Changing a nanobody against a DNA repair methyltransferase, one residue at a time

The target was a methylated-DNA--[protein]-cysteine S-methyltransferase from Lactobacillaceae, or possibly one domain of it: MAYYEYESPLGTIGMTSKGDYLTSLYFVDQKEGQEIVEARQLTRPIKAAIQWLDLYFAGEDPNAVVVPLDLAVTNFRQRVLAVVAQVPYGKRISYGDISQALQADVSEPKNFSQAVGGAVGHNPILLIVPCHRIVGSDGSLTGYAGGLERKKWLLDFEAGKYERM

The starting binder was a nanobody (VHH) of 117 residues: QVQLVESGGGLVQSGDSLRLSCTASGRISSLLLVGWYRQAPGKRRELVADIYGLGIIVYADSVKGRFTISRDNTKDTVYLQMNSLKPEDTAVYYCNAKDRDTFESYWGKGTQVTVSS

Predicted starting complex, target first:
Amino acid sequence: MAYYEYESPLGTIGMTSKGDYLTSLYFVDQKEGQEIVEARQLTRPIKAAIQWLDLYFAGEDPNAVVVPLDLAVTNFRQRVLAVVAQVPYGKRISYGDISQALQADVSEPKNFSQAVGGAVGHNPILLIVPCHRIVGSDGSLTGYAGGLERKKWLLDFEAGKYERM
Amino acid sequence: QVQLVESGGGLVQSGDSLRLSCTASGRISSLLLVGWYRQAPGKRRELVADIYGLGIIVYADSVKGRFTISRDNTKDTVYLQMNSLKPEDTAVYYCNAKDRDTFESYWGKGTQVTVSS
Repeated sequence: MAYYEYESPLGTIGMTSKGDYLTSLYFVDQKEGQEIVEARQLTRPIKAAIQWLDLYFAGEDPNAVVVPLDLAVTNFRQRVLAVVAQVPYGKRISYGDISQALQADVSEPKNFSQAVGGAVGHNPILLIVPCHRIVGSDGSLTGYAGGLERKKWLLDFEAGKYERM
Repeated sequence: QVQLVESGGGLVQSGDSLRLSCTASGRISSLLLVGWYRQAPGKRRELVADIYGLGIIVYADSVKGRFTISRDNTKDTVYLQMNSLKPEDTAVYYCNAKDRDTFESYWGKGTQVTVSS
């Protein structure tokens, strides 16, 4: 497992990779008191993530940069995050939209909206899997692993409300 | 409106392999996901495997390691390679797709897979 840090307008981003895949991307203040034991190493998936981040924070849609991802979460959470990953730059969908997208799977989840929210909140790869684009049906921001101030900023930034930083 | 046509089902013996195909009437690269579901007699339809537009793949635990989903965007076709088949894999297998923008579901008519012991 390799580790690298990226300085962003929203603070320091930590990234991990394993083999050919990015495994996490997070704001380092989310992990206060946690020890980083991985070797600092600029791997191919981390280089791809840096290219993606450079475009993103320059105000461009980084969709041409392919970053290989490994989502080490439960099968249900992988399905939720796979839907999230396809929400386009500058767009938003609701938790209910995700529930509807997955509910046609003939499964009978007893608390589906709570489970979707849990999956979105446990996104290990922020920004590239754009959980900040998931909002309440009334437009409320509800939560974000990087903090609601960052979520609001990201949504406004994608909507063109900020110039270059 | 996307139409989905499954093929490749049949009767096989335990331990055999089958390959299912699902061909779409539109571009599968523009869909949110394409996947396989199955329904055994007297049971609810259950997810087998999904493949998403970005290449993310999810398998049900009961088939992981035995089944492989793949797609060919040039043929607008998704495949399910089913190895080491068991009698409990007996079901009608349905192809499912979802529109990327509206999340509208499309279903094929299904193909029967029967695994004898």

Numbering runs sequentially along each chain and follows no antibody scheme. All structures and outcomes were computed, so scoring above or below refers to predicted interface quality, untested by experiment.

The site was mostly helical. One stretch of the target presented Asn75, Gln78, Arg79, Ala82, Val83, Ala85 and Gln86, which were met by the binder's CDR2, by Leu32 of CDR1 and by nearby framework residues. A second stretch presented Asp97 and Ala101 to CDR3, then continued into a loop where Ala104 lay against the binder's framework Trp107. Each round made one change to the running best, which at first was the starting design.

Round 1 changed the binder's Asp50 to Tyr in CDR2, and the variant scored far below the running best. Asp50 had formed a salt bridge with the target's Arg79, whereas the tyrosine variant could not be placed reliably on the target. A bulky neutral ring cannot supply the negative charge that pairs with arginine, so the lost salt bridge was a likely cause, perhaps together with crowding. Asp50 stayed.

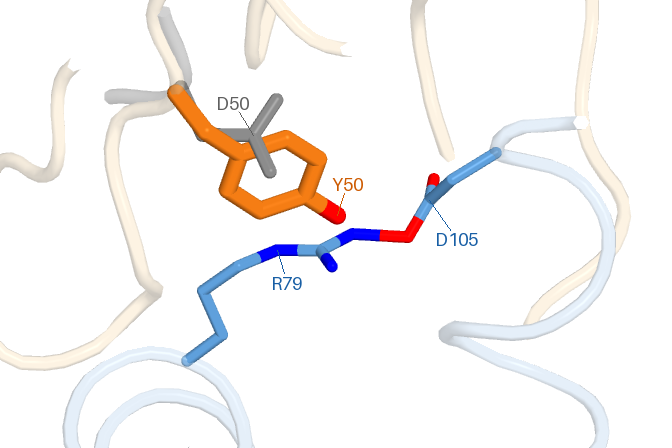
Asp50 to Tyr near the target's Arg79 and Asp105, with the variant laid onto the earlier pose; in all close-ups the old side chain is gray, the new one orange and target residues blue. Each close-up shows one of several predicted models, with close polar atoms joined by dashes; some don't hold up in repeat predictions, and the text doesn't count them.

In round 2, Gly53 to Ile, also in CDR2, scored below the running best. The glycine backbone had made a hydrogen bond to the target's Gln86, and with isoleucine the binding mode became uncertain. Glycine can adopt backbone angles that are difficult for a beta-branched residue, so the change may have disturbed the turn presenting that bond. It was dropped.

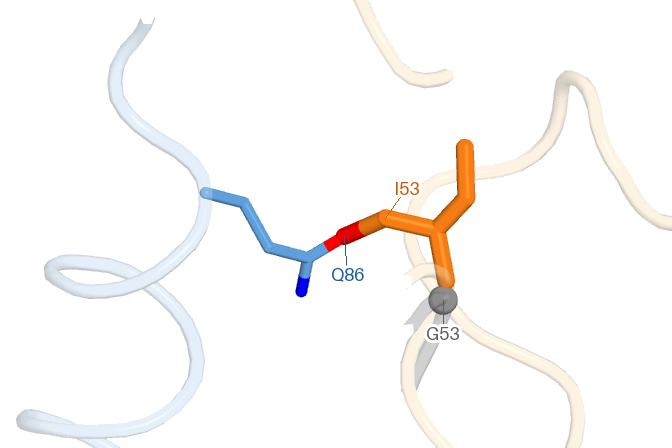
Gly53 to Ile, beside the target's Gln86.

Round 3 took Lys98 to Arg in CDR3 and scored far below the running best. Lysine had rested against the target's Ala101, but no dependable arrangement emerged for the arginine variant. Both residues are positive, which suggests that the difficulty lay in fitting arginine's broad guanidinium group. The change was not kept.

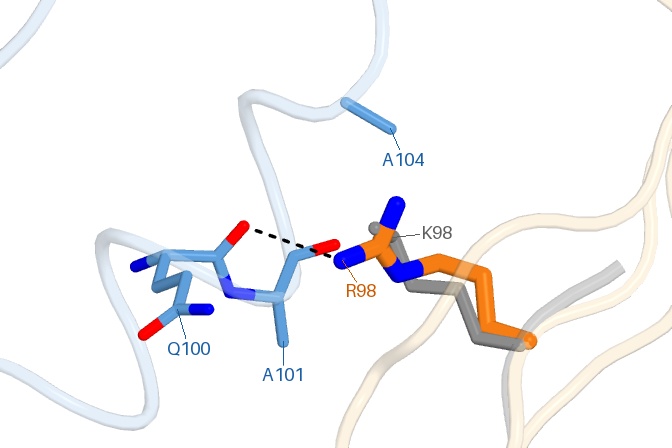
Lys98 to Arg, with the target's Gln100, Ala101 and Ala104.

Changing Leu32 to Lys in CDR1 put the round 4 variant far below the running best. Leucine had packed against the target's Val83 and Gln86, while its backbone hydrogen bonded to Gln86. With lysine, the modelled complex was too uncertain to read. A charged group was probably a poor substitute for hydrocarbon next to a valine, and Leu32 remained.

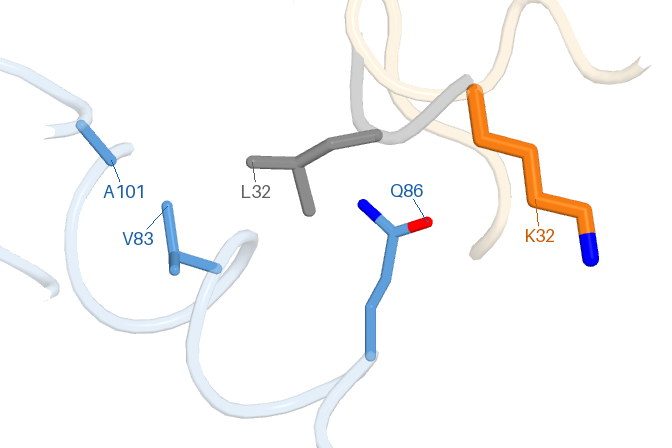
Leu32 to Lys, overlaid on the earlier pose with the target's Val83, Gln86 and Ala101.

Round 5, Phe103 to Trp in CDR3, scored far below the running best. The phenyl ring had lain against the target's Asp97 and Ala101, and the tryptophan variant found no convincing placement. The side chain was still aromatic, so the larger double ring may simply have been the wrong shape for the space. Phenylalanine was retained.

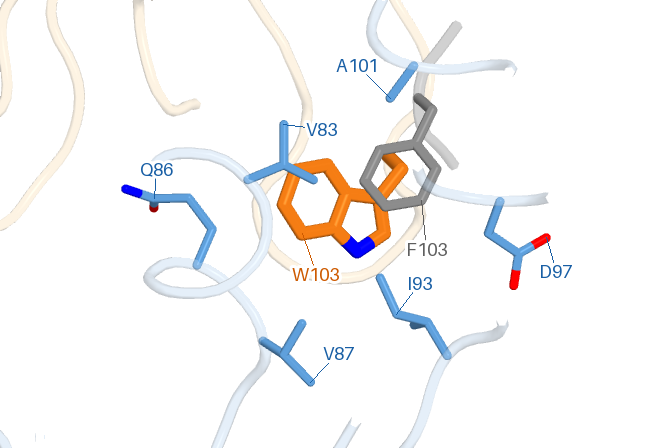
Phe103 to Trp, among the target's Val83, Gln86, Val87, Ile93, Asp97 and Ala101.

In round 6, the CDR2 change Tyr59 to Arg scored below the running best and was set aside. Before and after, this position made a backbone hydrogen bond to the target's Asn75. Such a bond needs no particular side chain, and the contacts did not explain the decline.

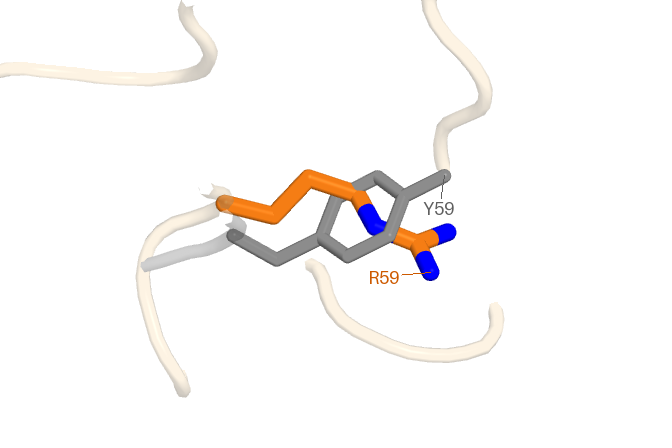
Tyr59 to Arg, with no target residue close enough to be drawn.

Round 7 changed Ser105 to Arg in CDR3, giving a score far below the running best. Serine had only grazed the target's Ala104, yet with arginine the binder's position on the target became doubtful. A residue that contributes little contact can still have little room around it, which may have been the case here. Ser105 stayed.

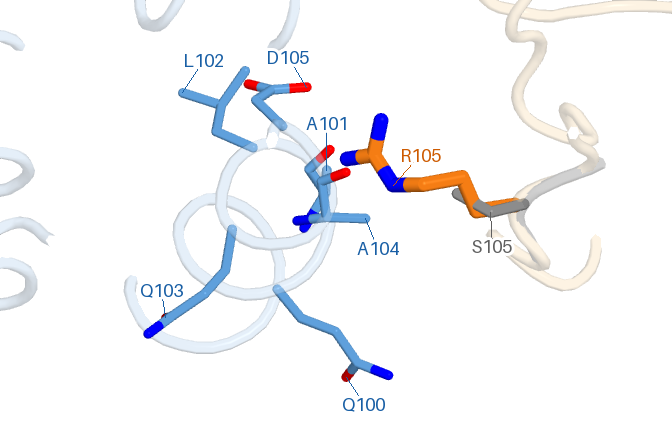
Ser105 to Arg, overlaid on the earlier pose beside target residues Gln100 through Asp105.

With Leu54 to Met in CDR2, round 8 scored about level with the running best. Leucine had touched the target's Ala85 and Gln86, while the more flexible methionine made no lasting contact. Losing that packing at no clear cost suggested that it mattered little. The running best kept its leucine.

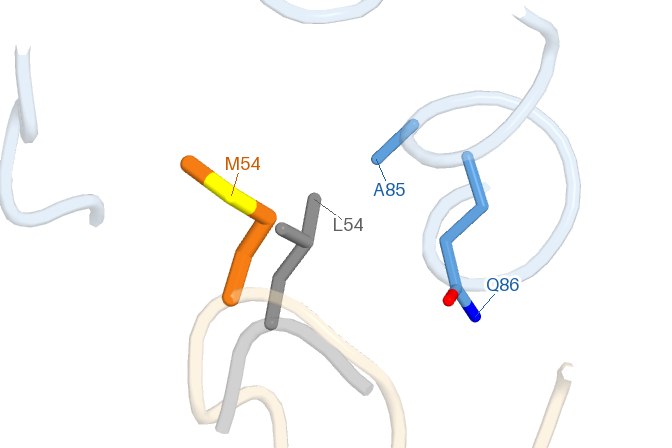
Leu54 to Met, near the target's Ala85 and Gln86.

Round 9 changed Tyr52 to Phe in CDR2, and the variant scored above the running best. Tyrosine had packed against the target's Ala82; phenylalanine kept that contact and also reached Arg79 and Leu102. The two side chains differ only by a hydroxyl, which is costly to bury without a hydrogen bond partner. Removing it plausibly let the ring settle against a largely nonpolar surface. The Phe52 design became the running best.

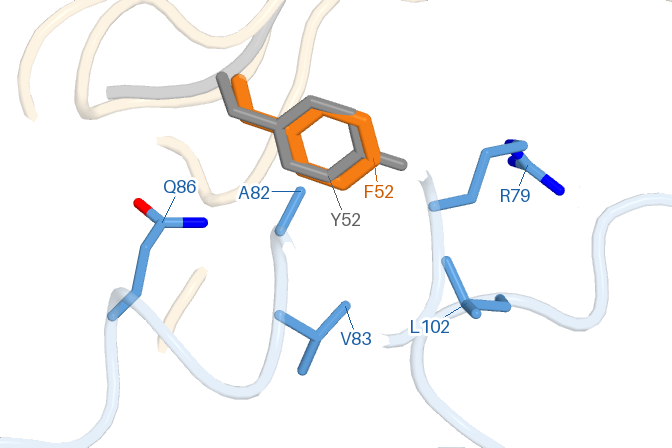
Tyr52 to Phe, with the target's Arg79, Ala82, Val83, Gln86 and Leu102.

In round 10, Lys98 to Val in CDR3 scored far above the running best. In the Phe52 design, lysine had contacted the target's Ala101 and hydrogen bonded to the backbone of Gln103. Valine gave up the bond and kept the Ala101 contact. Packing also appeared elsewhere: the binder's Leu32 regained the target's Val83, Phe52 reached Val83 as well, and Phe103 met the target's Ile93.

Taken with the arginine result, this suggested that a long, charged side chain at position 98 hindered close approach, while a compact nonpolar one let its neighbours fit better. A hydrogen bond can be worth giving up for such a fit. Val98 was carried forward alongside Phe52.

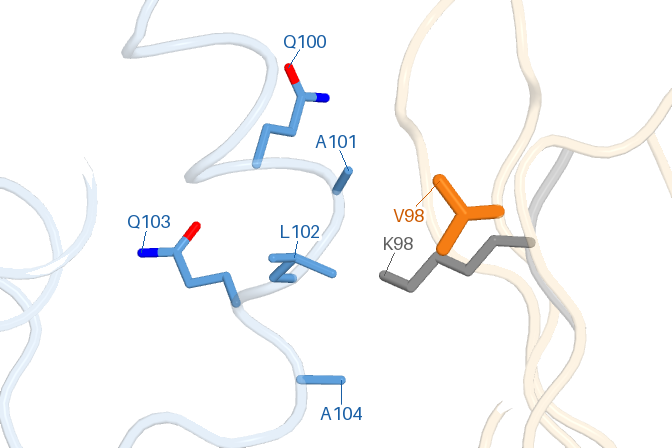
Lys98 to Val, beside target residues Gln100 through Ala104.

Round 11, Tyr59 to His in CDR2, scored about the same as the running best. The backbone hydrogen bond to the target's Asn75 persisted, as it had with arginine. Histidine may have been the closer stand-in because it is also a flat, mostly neutral ring, although the contacts did not distinguish the two replacements. Tyr59 was kept.

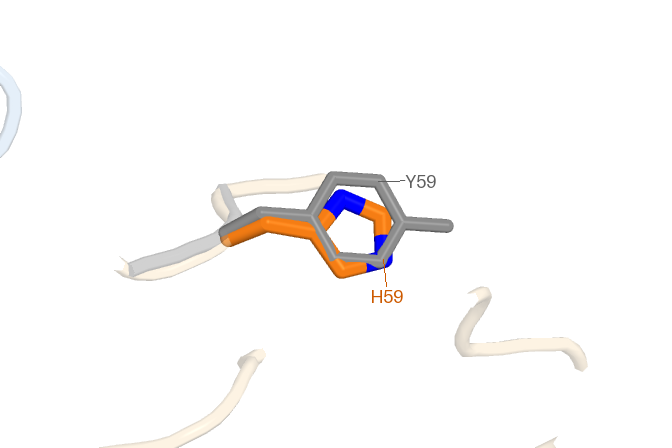
Tyr59 to His, with no target residue within drawing range.

Changing Ile56 to Arg in CDR2 sent the round 12 score far below the running best. Isoleucine had sat against the target's Ala82. Arginine instead formed a salt bridge with the target's Asp97, with the whole binder in a different pose. The charge was probably ill suited to the original nonpolar surroundings, and an attractive new pair did not make up for the rearranged interface. The change was discarded.

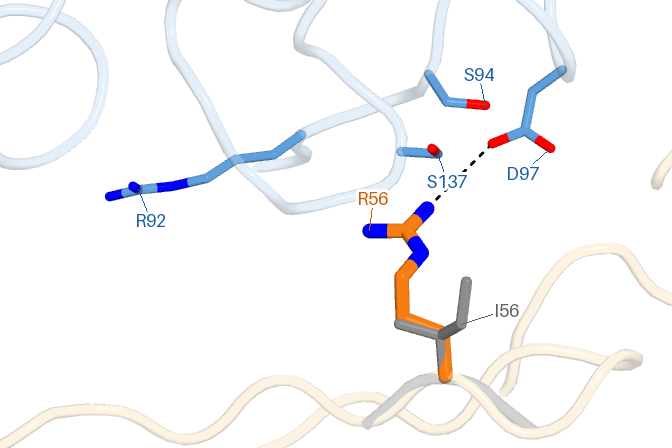
Ile56 to Arg, with the earlier binder laid onto the variant's pose near the target's Arg92, Ser94, Asp97 and Ser137.

Round 13 took Leu32 to Gln in CDR1 and scored far below the running best. In place of leucine's packing against the target's Val83 and Gln86 and its backbone bond to Gln86, there was no trustworthy model of the complex. Glutamine is neutral, so charge alone could not account for both results at this position. Loss of a branched hydrophobic side chain was the likelier common cause, and leucine stayed.

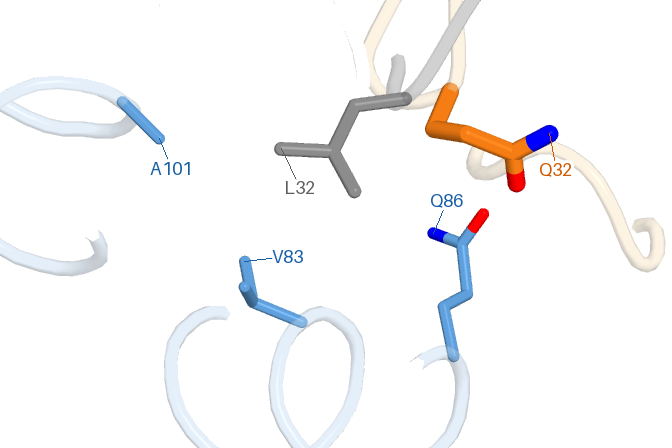
Leu32 to Gln, overlaid on the earlier pose with the target's Val83, Gln86 and Ala101.

In round 14, Phe52 to Val in CDR2 scored far below the running best. Phenylalanine had spanned the target's Arg79, Ala82, Val83 and Leu102, whereas valine reached only Ala82 and Val83. The binder's Leu32 also lost its backbone bond to Gln86, and Leu54 came away from Ala85 and Gln86. A new contact between framework Arg44 and the target's Val106 did not compensate. The position appeared to need the reach of a ring as well as nonpolar character, and Phe52 remained.

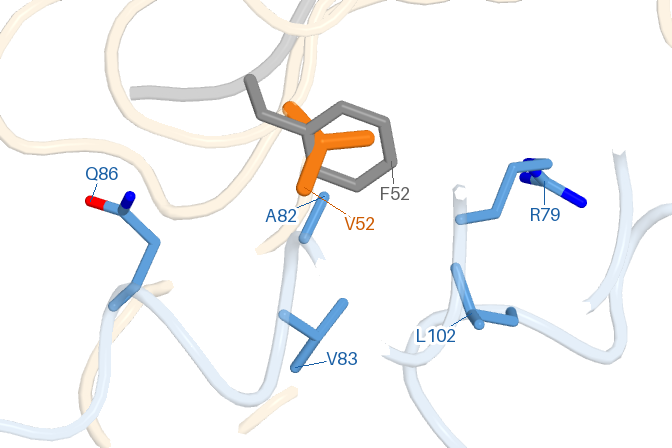
Phe52 to Val, with the target's Arg79, Ala82, Val83, Gln86 and Leu102.

The CDR3 change in round 15, Phe103 to Asn, scored far below the running best. The ring had covered the target's Ile93, Asp97, Gln100 and Ala101. Asparagine still touched Gln100 and Ala101 and hydrogen bonded to the backbone of Asp97, but no longer packed against Ile93 or Asp97. That bond was apparently worth less than the lost nonpolar surface. Since tryptophan had also fared badly, both size and chemistry seemed to matter. Phe103 was kept.

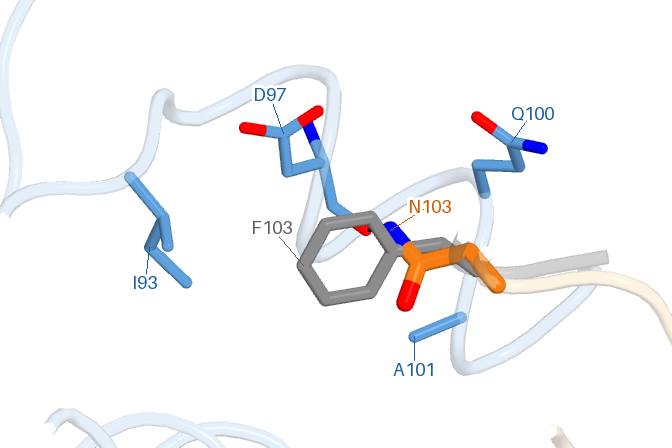
Phe103 to Asn, among the target's Ile93, Asp97, Gln100 and Ala101.

Round 16 changed Val58 to His in CDR2, and the score fell far below the running best. Valine had nestled among the target's Asn75, Gln78 and Arg79, while histidine engaged only Gln78, by packing and a hydrogen bond. The binder's Phe52 gained the target's Gln86 but lost Leu102, and framework Asp61 lost its hydrogen bond to Asn75. The larger, polar ring probably nudged the neighbouring contacts out of place. Val58 stayed.

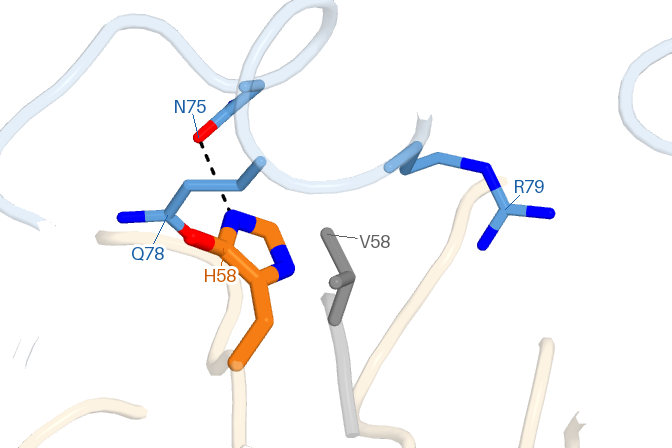
Val58 to His, beside the target's Asn75, Gln78 and Arg79.

In round 17, Leu54 to Asn in CDR2 left the score essentially unchanged. Leucine had contacted the target's Ala85 and Gln86, and asparagine kept only Gln86. As with methionine, reduced packing carried no clear penalty, which pointed to a tolerant position. The running best went on with Leu54.

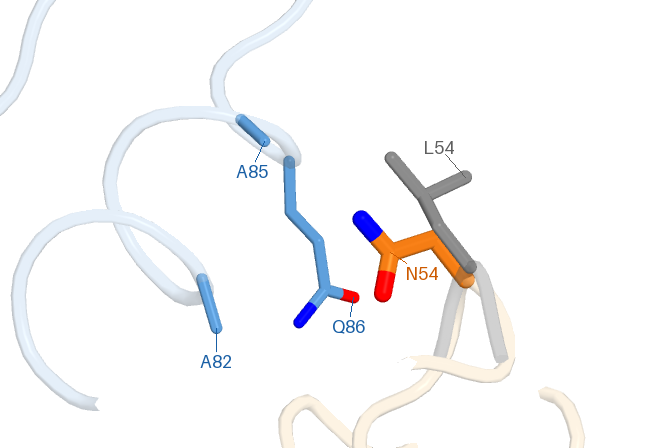
Leu54 to Asn, near the target's Ala82, Ala85 and Gln86.

Round 18 changed Ile56 to Trp in CDR2 and scored above the running best. Isoleucine had reached only the target's Ala82. Tryptophan kept that contact and extended across Leu69, Leu71, Leu81, Ala85 and Val129. Its broad indole ring probably helped by covering a hydrophobic patch beyond isoleucine's reach, a reading consistent with the poor result for charged arginine. Trp56 was carried forward.

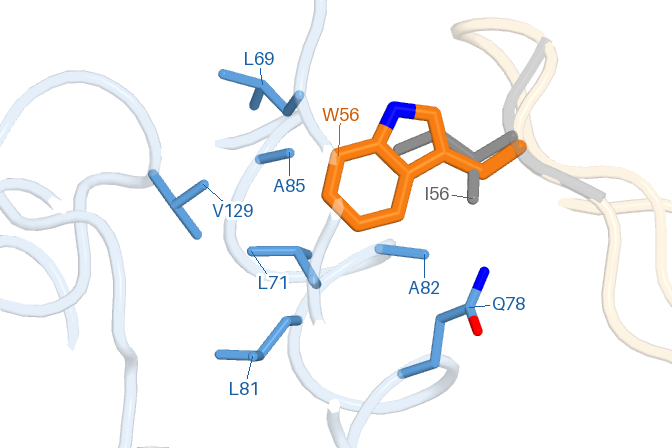
Ile56 to Trp, with the target's Leu69, Leu71, Gln78, Leu81, Ala82, Ala85 and Val129.

The best design overall combined Tyr52 to Phe, Ile56 to Trp and Lys98 to Val. It scored far above the starting design, and its interface was predicted with confidence.

Its sequence was: QVQLVESGGGLVQSGDSLRLSCTASGRISSLLLVGWYRQAPGKRRELVADIFGLGWIVYADSVKGRFTISRDNTKDTVYLQMNSLKPEDTAVYYCNAVDRDTFESYWGKGTQVTVSS

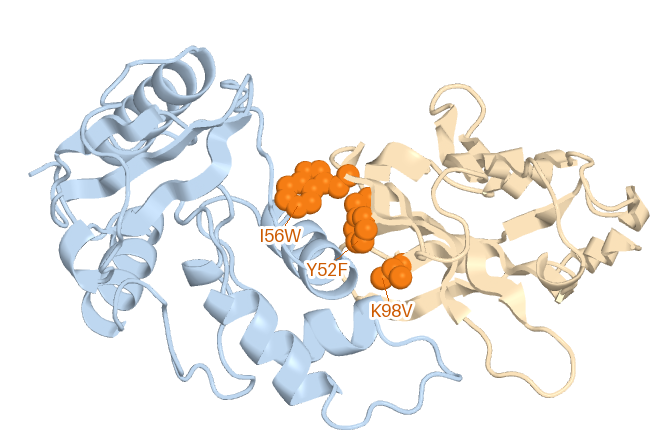
The whole final complex, with the target pale blue, the binder pale orange and the changed side chains Phe52, Trp56 and Val98 as orange spheres.

On this target, the predictions favored a closely fitted nonpolar core. The binder's position 52 did best with phenylalanine against the target's Arg79, Ala82, Val83 and Leu102, and position 56 with tryptophan over the patch around Leu69, Leu71, Leu81 and Val129. Leucine suited position 32 next to the target's Val83, and phenylalanine suited position 103 against Ile93 and Ala101. Compact valines were favored at binder positions 58 and 98, and the small Gly53 and Ser105 each outscored the larger replacement tried.

Around that core, the predictions favored keeping the binder's acidic Asp50 opposite the target's Arg79. The final model also had hydrogen bonds from the binder's Tyr37 to Arg79, from its Leu32 backbone to Gln86, and from its Asp61 and Tyr59 backbone to Asn75, along with a salt bridge from its Arg44 to the target's Glu108. Their separate contributions were not isolated. Position 54 tolerated methionine or asparagine, and position 59 tolerated histidine, all without gain.

The predictions disfavored polar or charged replacements at binder positions 32, 56, 58 and 103, shrinking the side chain at 52, enlarging the ring at 103, and arginine everywhere it was introduced. They did not reward a new hydrogen bond or salt bridge that came at the expense of the surrounding packing.